The target is the RiboL-PSP-HEPN domain-containing protein from Mycobacteriaceae, and the sequence shown may be one domain of it. The binder is a 64-residue minibinder built mainly from two helices. Every structure and binding outcome here is a computed estimate, still to be confirmed by experiment.

Target sequence: MTACAPDPDIVQAVFDDHAAIVAHLQNAGELSYSTTLESTFPKVMLLAAASNLEEQIKAAVIAFVRKTAGDSEEVVNFLRNKAIERQYHTFFQWDGKNANQFFSLFGENFKKRMKEIVDADPELRQSIRDFLDLGNARNSLVHGDYAAAAMDKSALDVLSQYHSACVFVRRLEATFSACAAER
Starting design: MRRRRRFRRRFRRFMRPIRRFLRRILRSIESSSDADPELVRSARSFVRFFLNQLRDLLEEMADD

A model of the two together, with the target as the first chain:
Amino acid sequence: MTACAPDPDIVQAVFDDHAAIVAHLQNAGELSYSTTLESTFPKVMLLAAASNLEEQIKAAVIAFVRKTAGDSEEVVNFLRNKAIERQYHTFFQWDGKNANQFFSLFGENFKKRMKEIVDADPELRQSIRDFLDLGNARNSLVHGDYAAAAMDKSALDVLSQYHSACVFVRRLEATFSACAAER
Amino acid sequence: MRRRRRFRRRFRRFMRPIRRFLRRILRSIESSSDADPELVRSARSFVRFFLNQLRDLLEEMADD
């Protein structure tokens, strides 16, 4: 399974660890433990996937700021503290179909560039939908809409959407790098 | 803010039995004479990750 995070992919690792634990519990005849663990695990996956994607997006924006602000630590820290670390959930229309709200944060030229890229790439378009859907499901879980969010996705569904969502993160990183190189 | 405190309380009640359950699973695996060392490491890693995730979520819900 292809990792999309800087370290070994923690979301994939959690999924694999769970599978090994379940297999052991079943072989040991601990069927009650196995069943209970399987019933709670999709929420673990959802929170893990959404949290990891959040960190990846924030890291991508910070890296872009660093490349374009030169070595001005004060500018980077100001943007991190005031525009990024506490604002992530405002970046996106989570129940929408596109990331145009996020793209517009970087100006109309960037938004136009990203819209053209997305319009030409069905995989990227699906990746953005999966990214938004995971975030939307996470928001529902956190805000007490637990039963509705939990029953819509299996852990495998979450893992699949997570890997799809990573395509968006990688393309965003590449576009930021291209923008920075253009000066 | 009063709404966040009620939500935080409900989440804590949800979290407690899961925390106890995960610790029981881990102890069961650690005490198994047939558990391969790699499985024990996976179980420790998984349970630690899960508990940390729940703690971090609860702290996110805390009043600022």

Both binder helices lie against the target in the starting model. From helix 1, Phe14 meets target Tyr146, Phe21 meets Tyr33, Thr36 and Leu37, and Ile25 and Ile29 continue the nonpolar contact towards Leu25, Ile21 and His24. From helix 2, Phe46 sits among target Val14, Asp17, His18, Ile21, Leu37 and Phe41, while Phe49 touches Ile10, Val14, Val44 and Ala48. Polar contacts lie around this greasy centre: binder Ser42 hydrogen-bonds to target Asp17, Gln53 to the backbone of Val44, and Glu60 forms a salt bridge with Arg138. This design is the first reference.

### Trial 1: F7L and L57R

Is predicted binding tighter or looser after F7L plus L57R? Much looser, by prediction, so the reference stays as it is.

Residue 7, in helix 1, has no steady target contact as Phe; as Leu it touches target Gly144. In helix 2, Leu57 lies against target Leu47 and Val142. Arg57 keeps both neighbors and adds a hydrogen bond to the backbone of Val142, and binder Arg10 gains a salt bridge with Asp145. The contact list therefore doesn't explain the drop. One plausible cost is placing a charge beside nonpolar Leu47 and Val142, but the two mutations aren't separated.

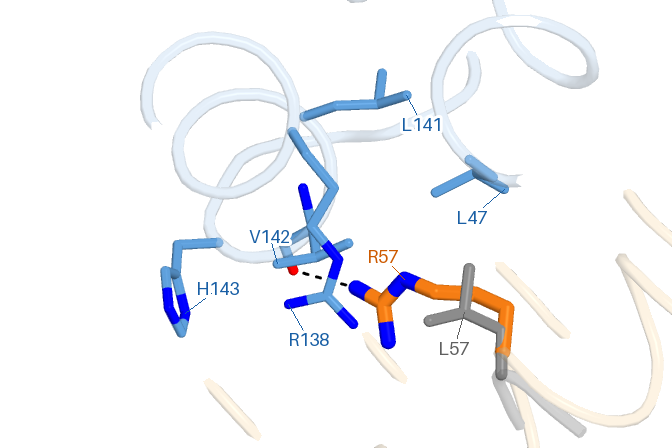
L57R, with the old side chain in gray, the new one in orange and target residues, including Leu47 and Val142, in blue. The close-ups each come from a single predicted structure, whose polar contacts are dashed; only those that persist from model to model count as bonds in the text.

### Trial 2: S28K and L57W

I'm planning to introduce S28K and L57W together. What happens to binding? It decreases, with a large predicted loss, and neither mutation is carried forward.

Ser28, in helix 1, only grazes target Glu30; Lys28 forms a salt bridge with it, a sensible pairing of opposite charges. Trp57 still covers target Leu47 and Val142 and also reaches Arg138. Elsewhere, Ile29 loses His24 and Ser42 loses its hydrogen bond to Asp17. Tryptophan's extra bulk may disturb the fit that leucine allows, though the pair can't assign blame.

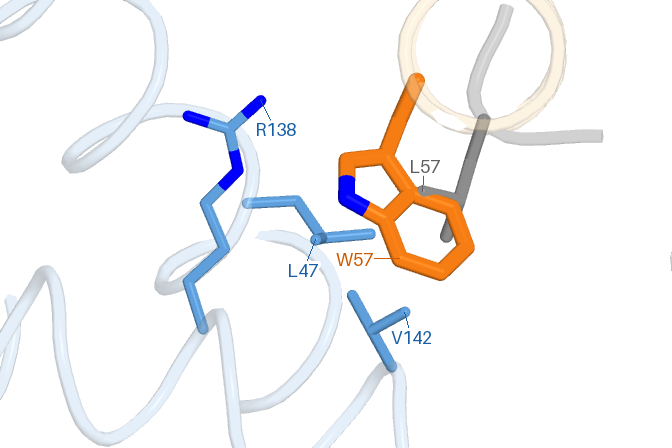
L57W beside target Leu47, Arg138 and Val142.

### Trial 3: F46A and F49S

I'd welcome your opinion on whether F46A with F49S pushes the predicted affinity of the binder up or down. Down, and by a large margin; the reference is unchanged.

Both residues belong to helix 2. Phe46 fills the space among target Val14, Asp17, His18, Ile21, Leu37 and Phe41, and Phe49 covers Ile10, Val14, Val44 and Ala48. With Ala46 and Ser49, the model no longer settles on a trustworthy placement, so there are no new contacts to compare. The likely reason is the loss of two large aromatic side chains from a mostly nonpolar surface. How much each one matters stays unknown.

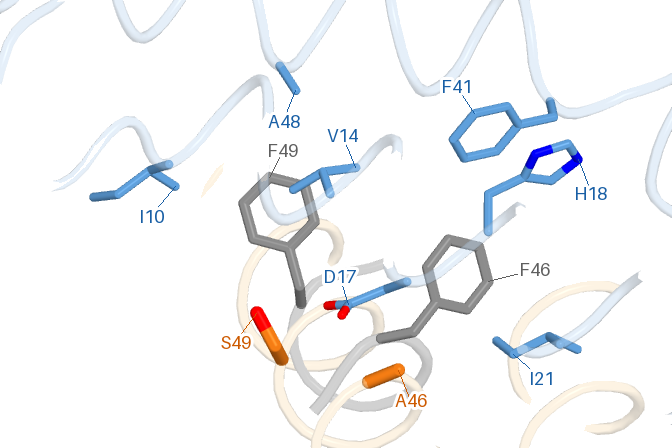
F46A and F49S, with target residues including Val14, Ile21, Phe41 and Ala48.

### Trial 4: I29T and Q53L

Would I29T plus Q53L be a step backward for this binder? Yes, predicted binding worsens, plainly though not drastically, and the reference stays put.

In helix 1, Ile29 touches target Ile21 and His24; Thr29 keeps only His24. In helix 2, Gln53 trades its hydrogen bond to the backbone of Val44 for Leu53's nonpolar contact with Leu47 and Ala48. Ile25 also loses Tyr33, while Ser28 and Glu60 gain hydrogen bonds to His24 and His89. The smaller, more polar threonine may weaken the contact near Ile21, but Q53L changes at the same time.

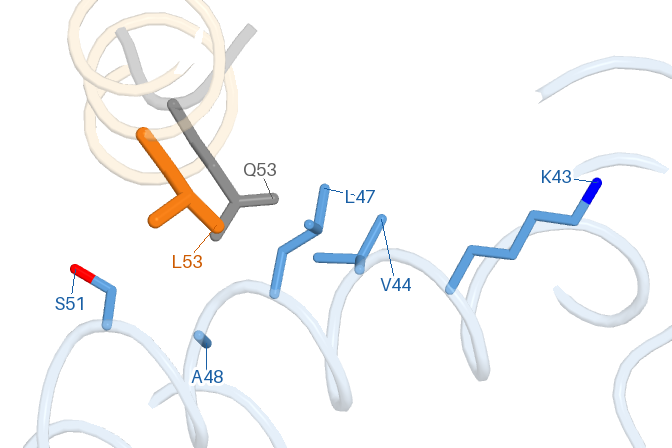
Q53L near target Val44, Leu47 and Ala48.

### Trial 5: A43V and Q53T

Does the binder hold tighter or looser after A43V and Q53T? Looser, with a large predicted drop, so both mutations are left behind.

Ala43, in helix 2, rests against target Ile21, and Gln53 bonds to the backbone of Val44 while touching Leu47. With Val43 and Thr53, the model gives no reliable arrangement at the interface, so the replacement contacts can't be read. Valine is bulkier than alanine, and crowding near Ile21 is one possible cause. The loss of glutamine at position 53 is another.

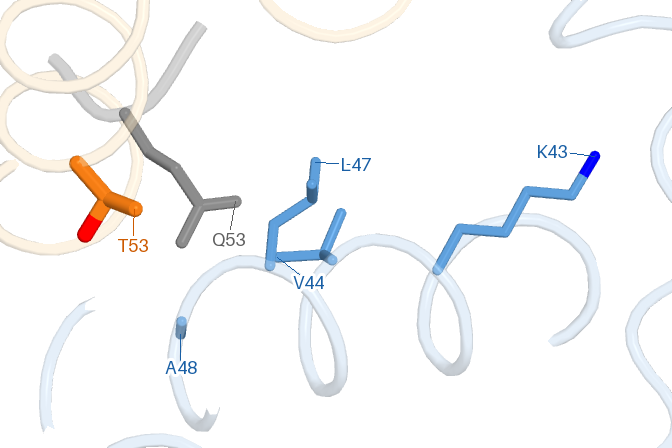
Q53T near target Lys43, Val44, Leu47 and Ala48.

### Trial 6: F7A and Q53L

I'm planning to introduce F7A and Q53L. What happens to binding? It increases, by prediction, and the design with Ala7 and Leu53 becomes the new reference.

Phe7 has no steady target contact, and Ala7 does little more than brush Val142 and His143. Leu53 again gives up glutamine's hydrogen bond for contact with target Leu47 and Ala48. Phe11 gains Val142, Ile18 gains Thr40 and Ser28 gains Tyr33, while Ser42 loses Asp17 and Leu57 loses Val142. Leucine suits these nonpolar neighbors, but Q53L also appears in Trial 4, where the pair is predicted to do worse, so the gain belongs to the combination.

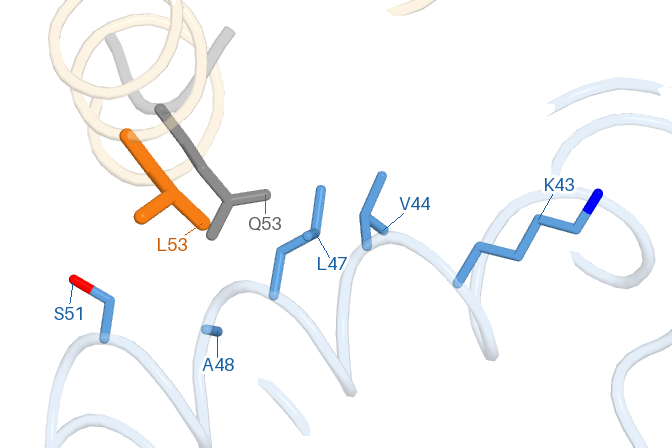
Q53L near target Leu47 and Ala48, in the design that also carries F7A.

### Trial 7: S42Q and N52R

I'd welcome your opinion on whether S42Q plus N52R pushes predicted affinity up or down. Neither direction, it seems; the reference keeps Ser42 and Asn52.

In the current reference, Ser42 merely grazes target Asp17. The longer Gln42 reaches it with a hydrogen bond. Residue 52, also in helix 2, has no steady target contact as either Asn or Arg. Leu57 regains Val142 and Ile25 gains Leu37, but Phe11, Ile18 and Ser28 lose Val142, Thr40 and Tyr33 respectively. These exchanges may roughly cancel.

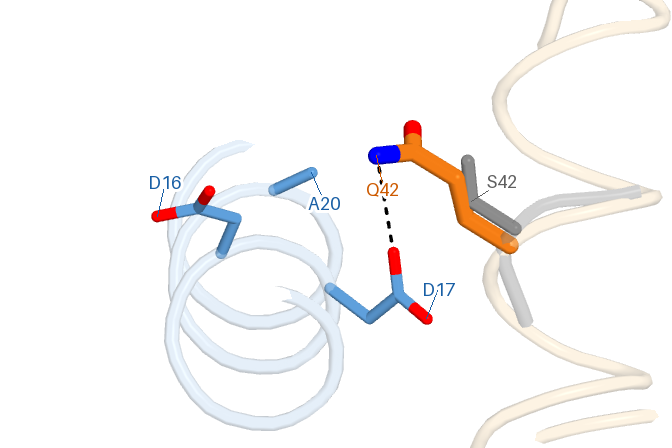
S42Q beside target Asp16, Asp17 and Ala20.

### Trial 8: S42Q and F50Y

Would S42Q with F50Y be a step backward for this binder? No, a step forward in the predictions, and both mutations join the reference.

Gln42 again forms its hydrogen bond with target Asp17. In helix 2, Phe50 touches Val14, Phe41, Val44 and Ala48; Tyr50 keeps Val44 and adds a hydrogen bond to Thr40. Leu57 regains Val142 and reaches Tyr146, although several helix 1 contacts are lost, as in Trial 7. Tyrosine plausibly helps by staying aromatic while offering a polar group to Thr40. S42Q with N52R is neutral in Trial 7, which points towards F50Y without proving it.

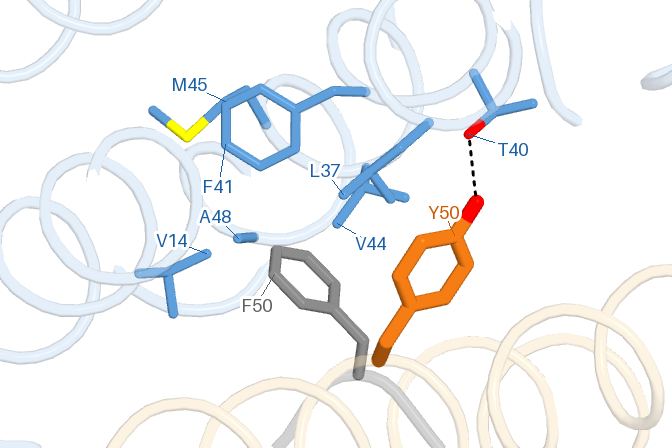
F50Y, with target residues including Thr40, Phe41 and Val44.

### Trial 9: L53T and D64L

Tighter or looser predicted binding after L53T and D64L? Neither, really, so the reference keeps Leu53 and Asp64.

Thr53 still touches target Leu47 and exchanges Ala48 for Val44. Asp64, in the loop at the binder's end, has no steady target contact, whereas Leu64 reaches His143. Tyr50 also gains a hydrogen bond to the backbone of Thr40. Threonine's part-nonpolar side chain may be enough here, but a small cost could be hidden by the new contact from Leu64.

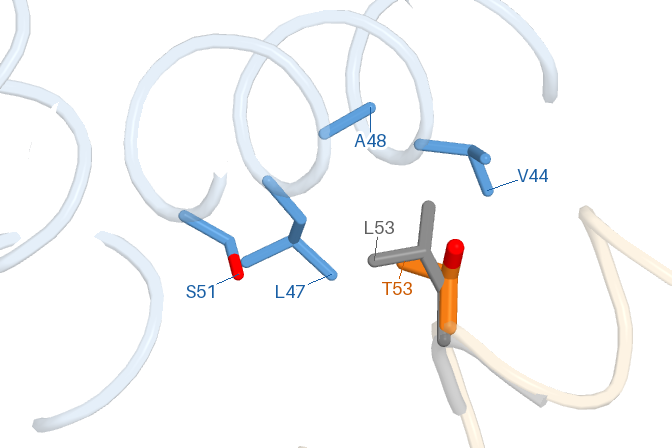
L53T near target Val44, Leu47, Ala48 and Ser51.

### Trial 10: R23Q and S28I

I'm planning to introduce R23Q and S28I. What happens to binding? It stays put, by prediction, and the reference is unchanged.

Both residues are in helix 1. Residue 23 has no steady target contact before or after the change. Ser28 only skims target Glu30, while Ile28 covers both Glu30 and Tyr33. Ser32 gains a hydrogen bond to His24, but Ile29 loses His24 and Leu39 loses Ile21. The added nonpolar contact at Tyr33 may simply be offset by these losses.

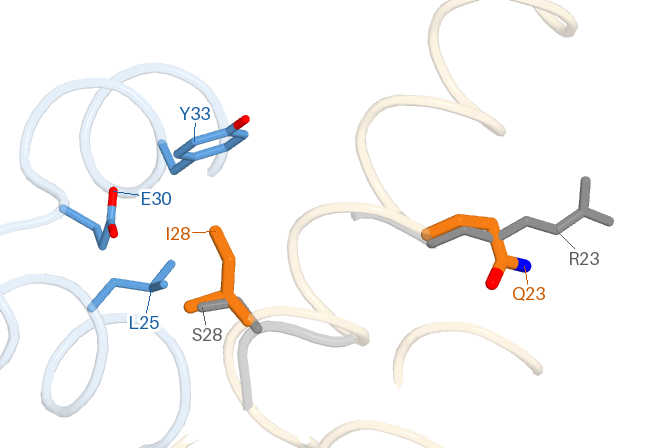
S28I and R23Q, with target Leu25, Glu30 and Tyr33.

### Trial 11: L39Q and Q42L

I'd welcome your opinion on whether L39Q plus Q42L pushes the predicted affinity up or down. Down, by a plain margin, and neither mutation is kept.

These helix 2 residues swap chemistries. Leu39 covers target Ala20, Ile21 and His24, while Gln39 only skims His24. Leu42 gains Ala20 and Ile21 but loses glutamine's hydrogen bond to Asp17. Ile29 and Ala43 also lose Ile21. The pattern suggests that the nonpolar side chain fits better at 39 and the polar one at 42, though the trial can't weigh the two separately.

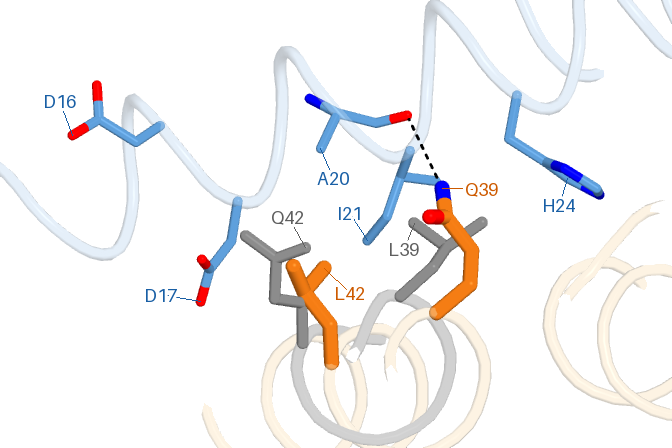
Q42L and L39Q around target Asp17, Ala20, Ile21 and His24.

### Trial 12: S28I and I29V

Would S28I with I29V be a step backward for this binder? No, more like standing still in the predictions, and the reference remains as it was.

Ile28 again covers target Glu30 and Tyr33. Its neighbor Ile29 touches Ile21 and His24, while the shorter Val29 barely reaches His24. Arg24 gains Tyr33, and Ser32 gains a hydrogen bond to His24. Contact gained around Tyr33 may compensate for contact lost at Ile21, leaving little net change.

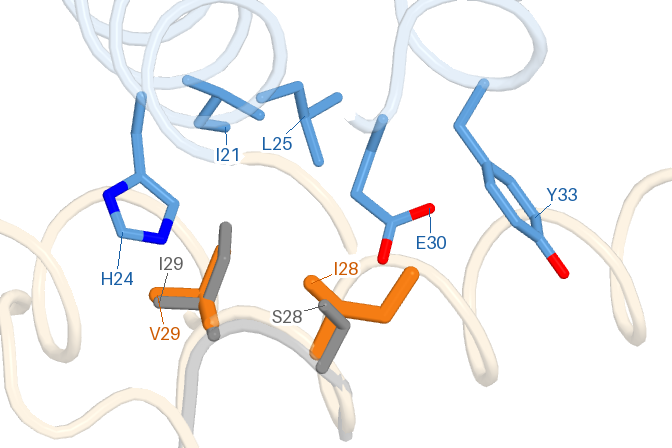
S28I and I29V, with target residues including Ile21, His24, Glu30 and Tyr33.

### Trial 13: N52R and L53T

Does predicted binding become tighter or looser after N52R and L53T? Neither, really; Asn52 and Leu53 stay in the reference.

Arg52 is as free of steady target contact as Asn52. Thr53 behaves as in Trial 9, touching target Val44 and Leu47 but not Ala48. Tyr50 gains a hydrogen bond to the backbone of Thr40, and Leu54 gains Val44. The repeat with a different partner supports the idea that threonine is tolerated at 53 in this reference.

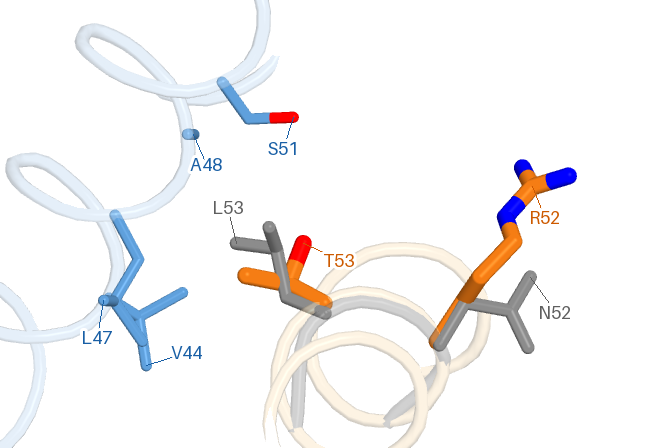
L53T and N52R, with target Val44, Leu47, Ala48 and Ser51.

### Trial 14: Q42R and L53V

I'm planning to introduce Q42R and L53V. What happens to binding? By prediction it holds steady, so the reference doesn't change.

Gln42 bonds to target Asp17. Arg42 forms a salt bridge with Asp17 and a hydrogen bond to the backbone of Asp16, a natural match for an acidic patch. Val53 keeps Leu47 and trades Ala48 for Val44, while Leu39 loses Ile21. The stronger-looking charge pairing brings no predicted net gain, and the contacts don't clearly show why.

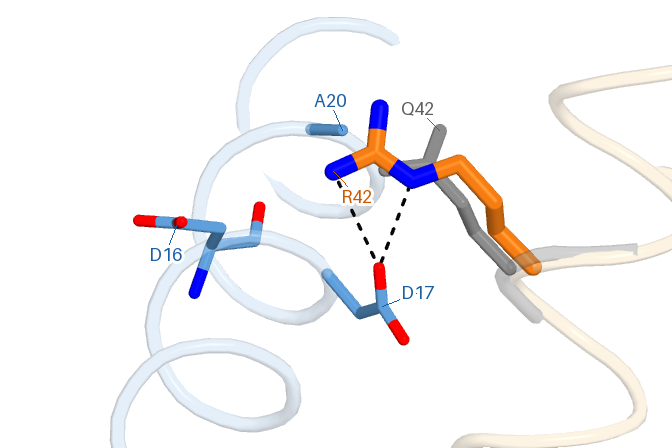
Q42R beside target Asp16, Asp17 and Ala20.

### Trial 15: F21Q and D63E

I'd welcome your opinion on whether F21Q plus D63E pushes predicted affinity up or down. Neither way, it appears, and Phe21 and Asp63 remain.

In helix 1, Phe21 covers target Tyr33, Thr36 and Leu37; Gln21 keeps the first two. In the end loop, Asp63 lightly touches Arg86, and Glu63 loses that contact. Phe46, Leu53 and Leu57 each lose a neighbor too. Losses like these would normally lead one to expect a drop, so the contacts don't explain the neutral prediction. Glutamine's polarity may at least be compatible with Tyr33 and Thr36.

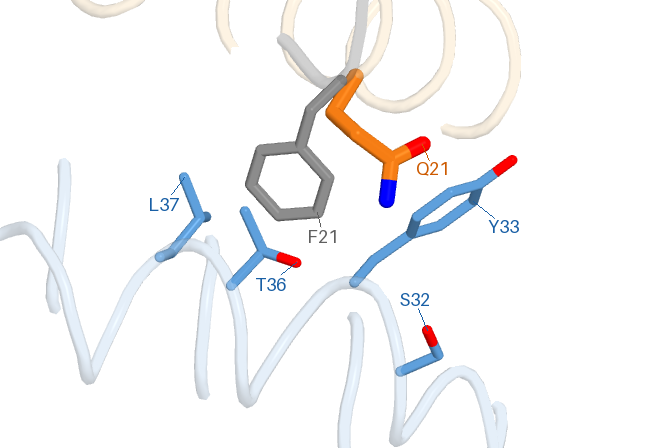
F21Q near target Ser32, Tyr33, Thr36 and Leu37.

### Trial 16: Q42F and L54F

Would Q42F with L54F be a step backward for this binder? Yes, predicted binding worsens greatly, and the reference stands.

Gln42 hydrogen-bonds to target Asp17, and Leu54, also in helix 2, touches Tyr146. With phenylalanine at both positions, the model finds no dependable interface, so the new contacts can't be judged. Phe42 can't replace glutamine's side-chain hydrogen bond to Asp17, which may be part of the cost. The bulkier residue at 54 may matter as well.

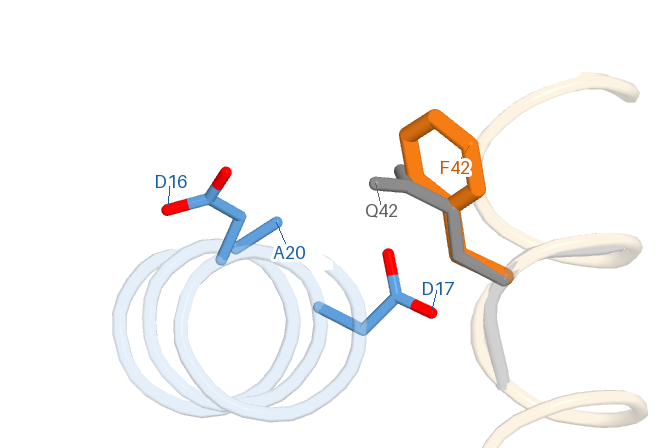
Q42F beside target Asp16, Asp17 and Ala20.

### What this target wants from a binder

The overall best is the design from Trial 8, carrying F7A, S42Q, F50Y and Q53L. Its predicted improvement over the start is large.

Final design: MRRRRRARRRFRRFMRPIRRFLRRILRSIESSSDADPELVRQARSFVRFYLNLLRDLLEEMADD

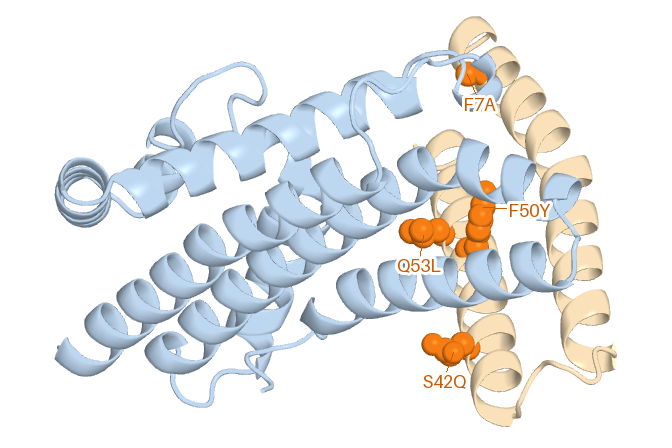
The whole final complex, with the target in pale blue, the binder in pale orange and the side chains that differ from the start as orange spheres.

The predictions favor a nonpolar core on helix 2. Keep large aromatics at 46 and 49, which face target residues such as Val14, Ile21 and Phe41; they are only tested together, but losing both carries a large predicted cost. Leucine is the safest choice at 57, since the arginine and tryptophan pairs are both predicted to fare far worse. Leucine also looks preferable at 39, and small alanine at 43, each on the evidence of one mixed trial.

Around that core, match the polar spots. Position 42 suits a side chain that can bond with Asp17: glutamine sits in the best design and arginine holds level, while the pairs with leucine or phenylalanine lose ground in the predictions. Tyrosine at 50 can serve both Val44 and Thr40. Glu60 pairs with Arg138 in the final model, but is never mutated.

Other positions look more forgiving. In the later reference, 53 accepts leucine, threonine or valine, and 28 accepts isoleucine. Position 21 tolerates glutamine in its one trial. At 29, valine with S28I is neutral, while threonine with Q53L is predicted to be worse, so a nonpolar residue is the cautious choice.

Avoid stripping out the central aromatics, and be wary of charge or extra bulk at 57. Above all, don't judge a mutation by its new contacts alone: several added salt bridges or hydrogen bonds come with no predicted gain, or with a predicted loss.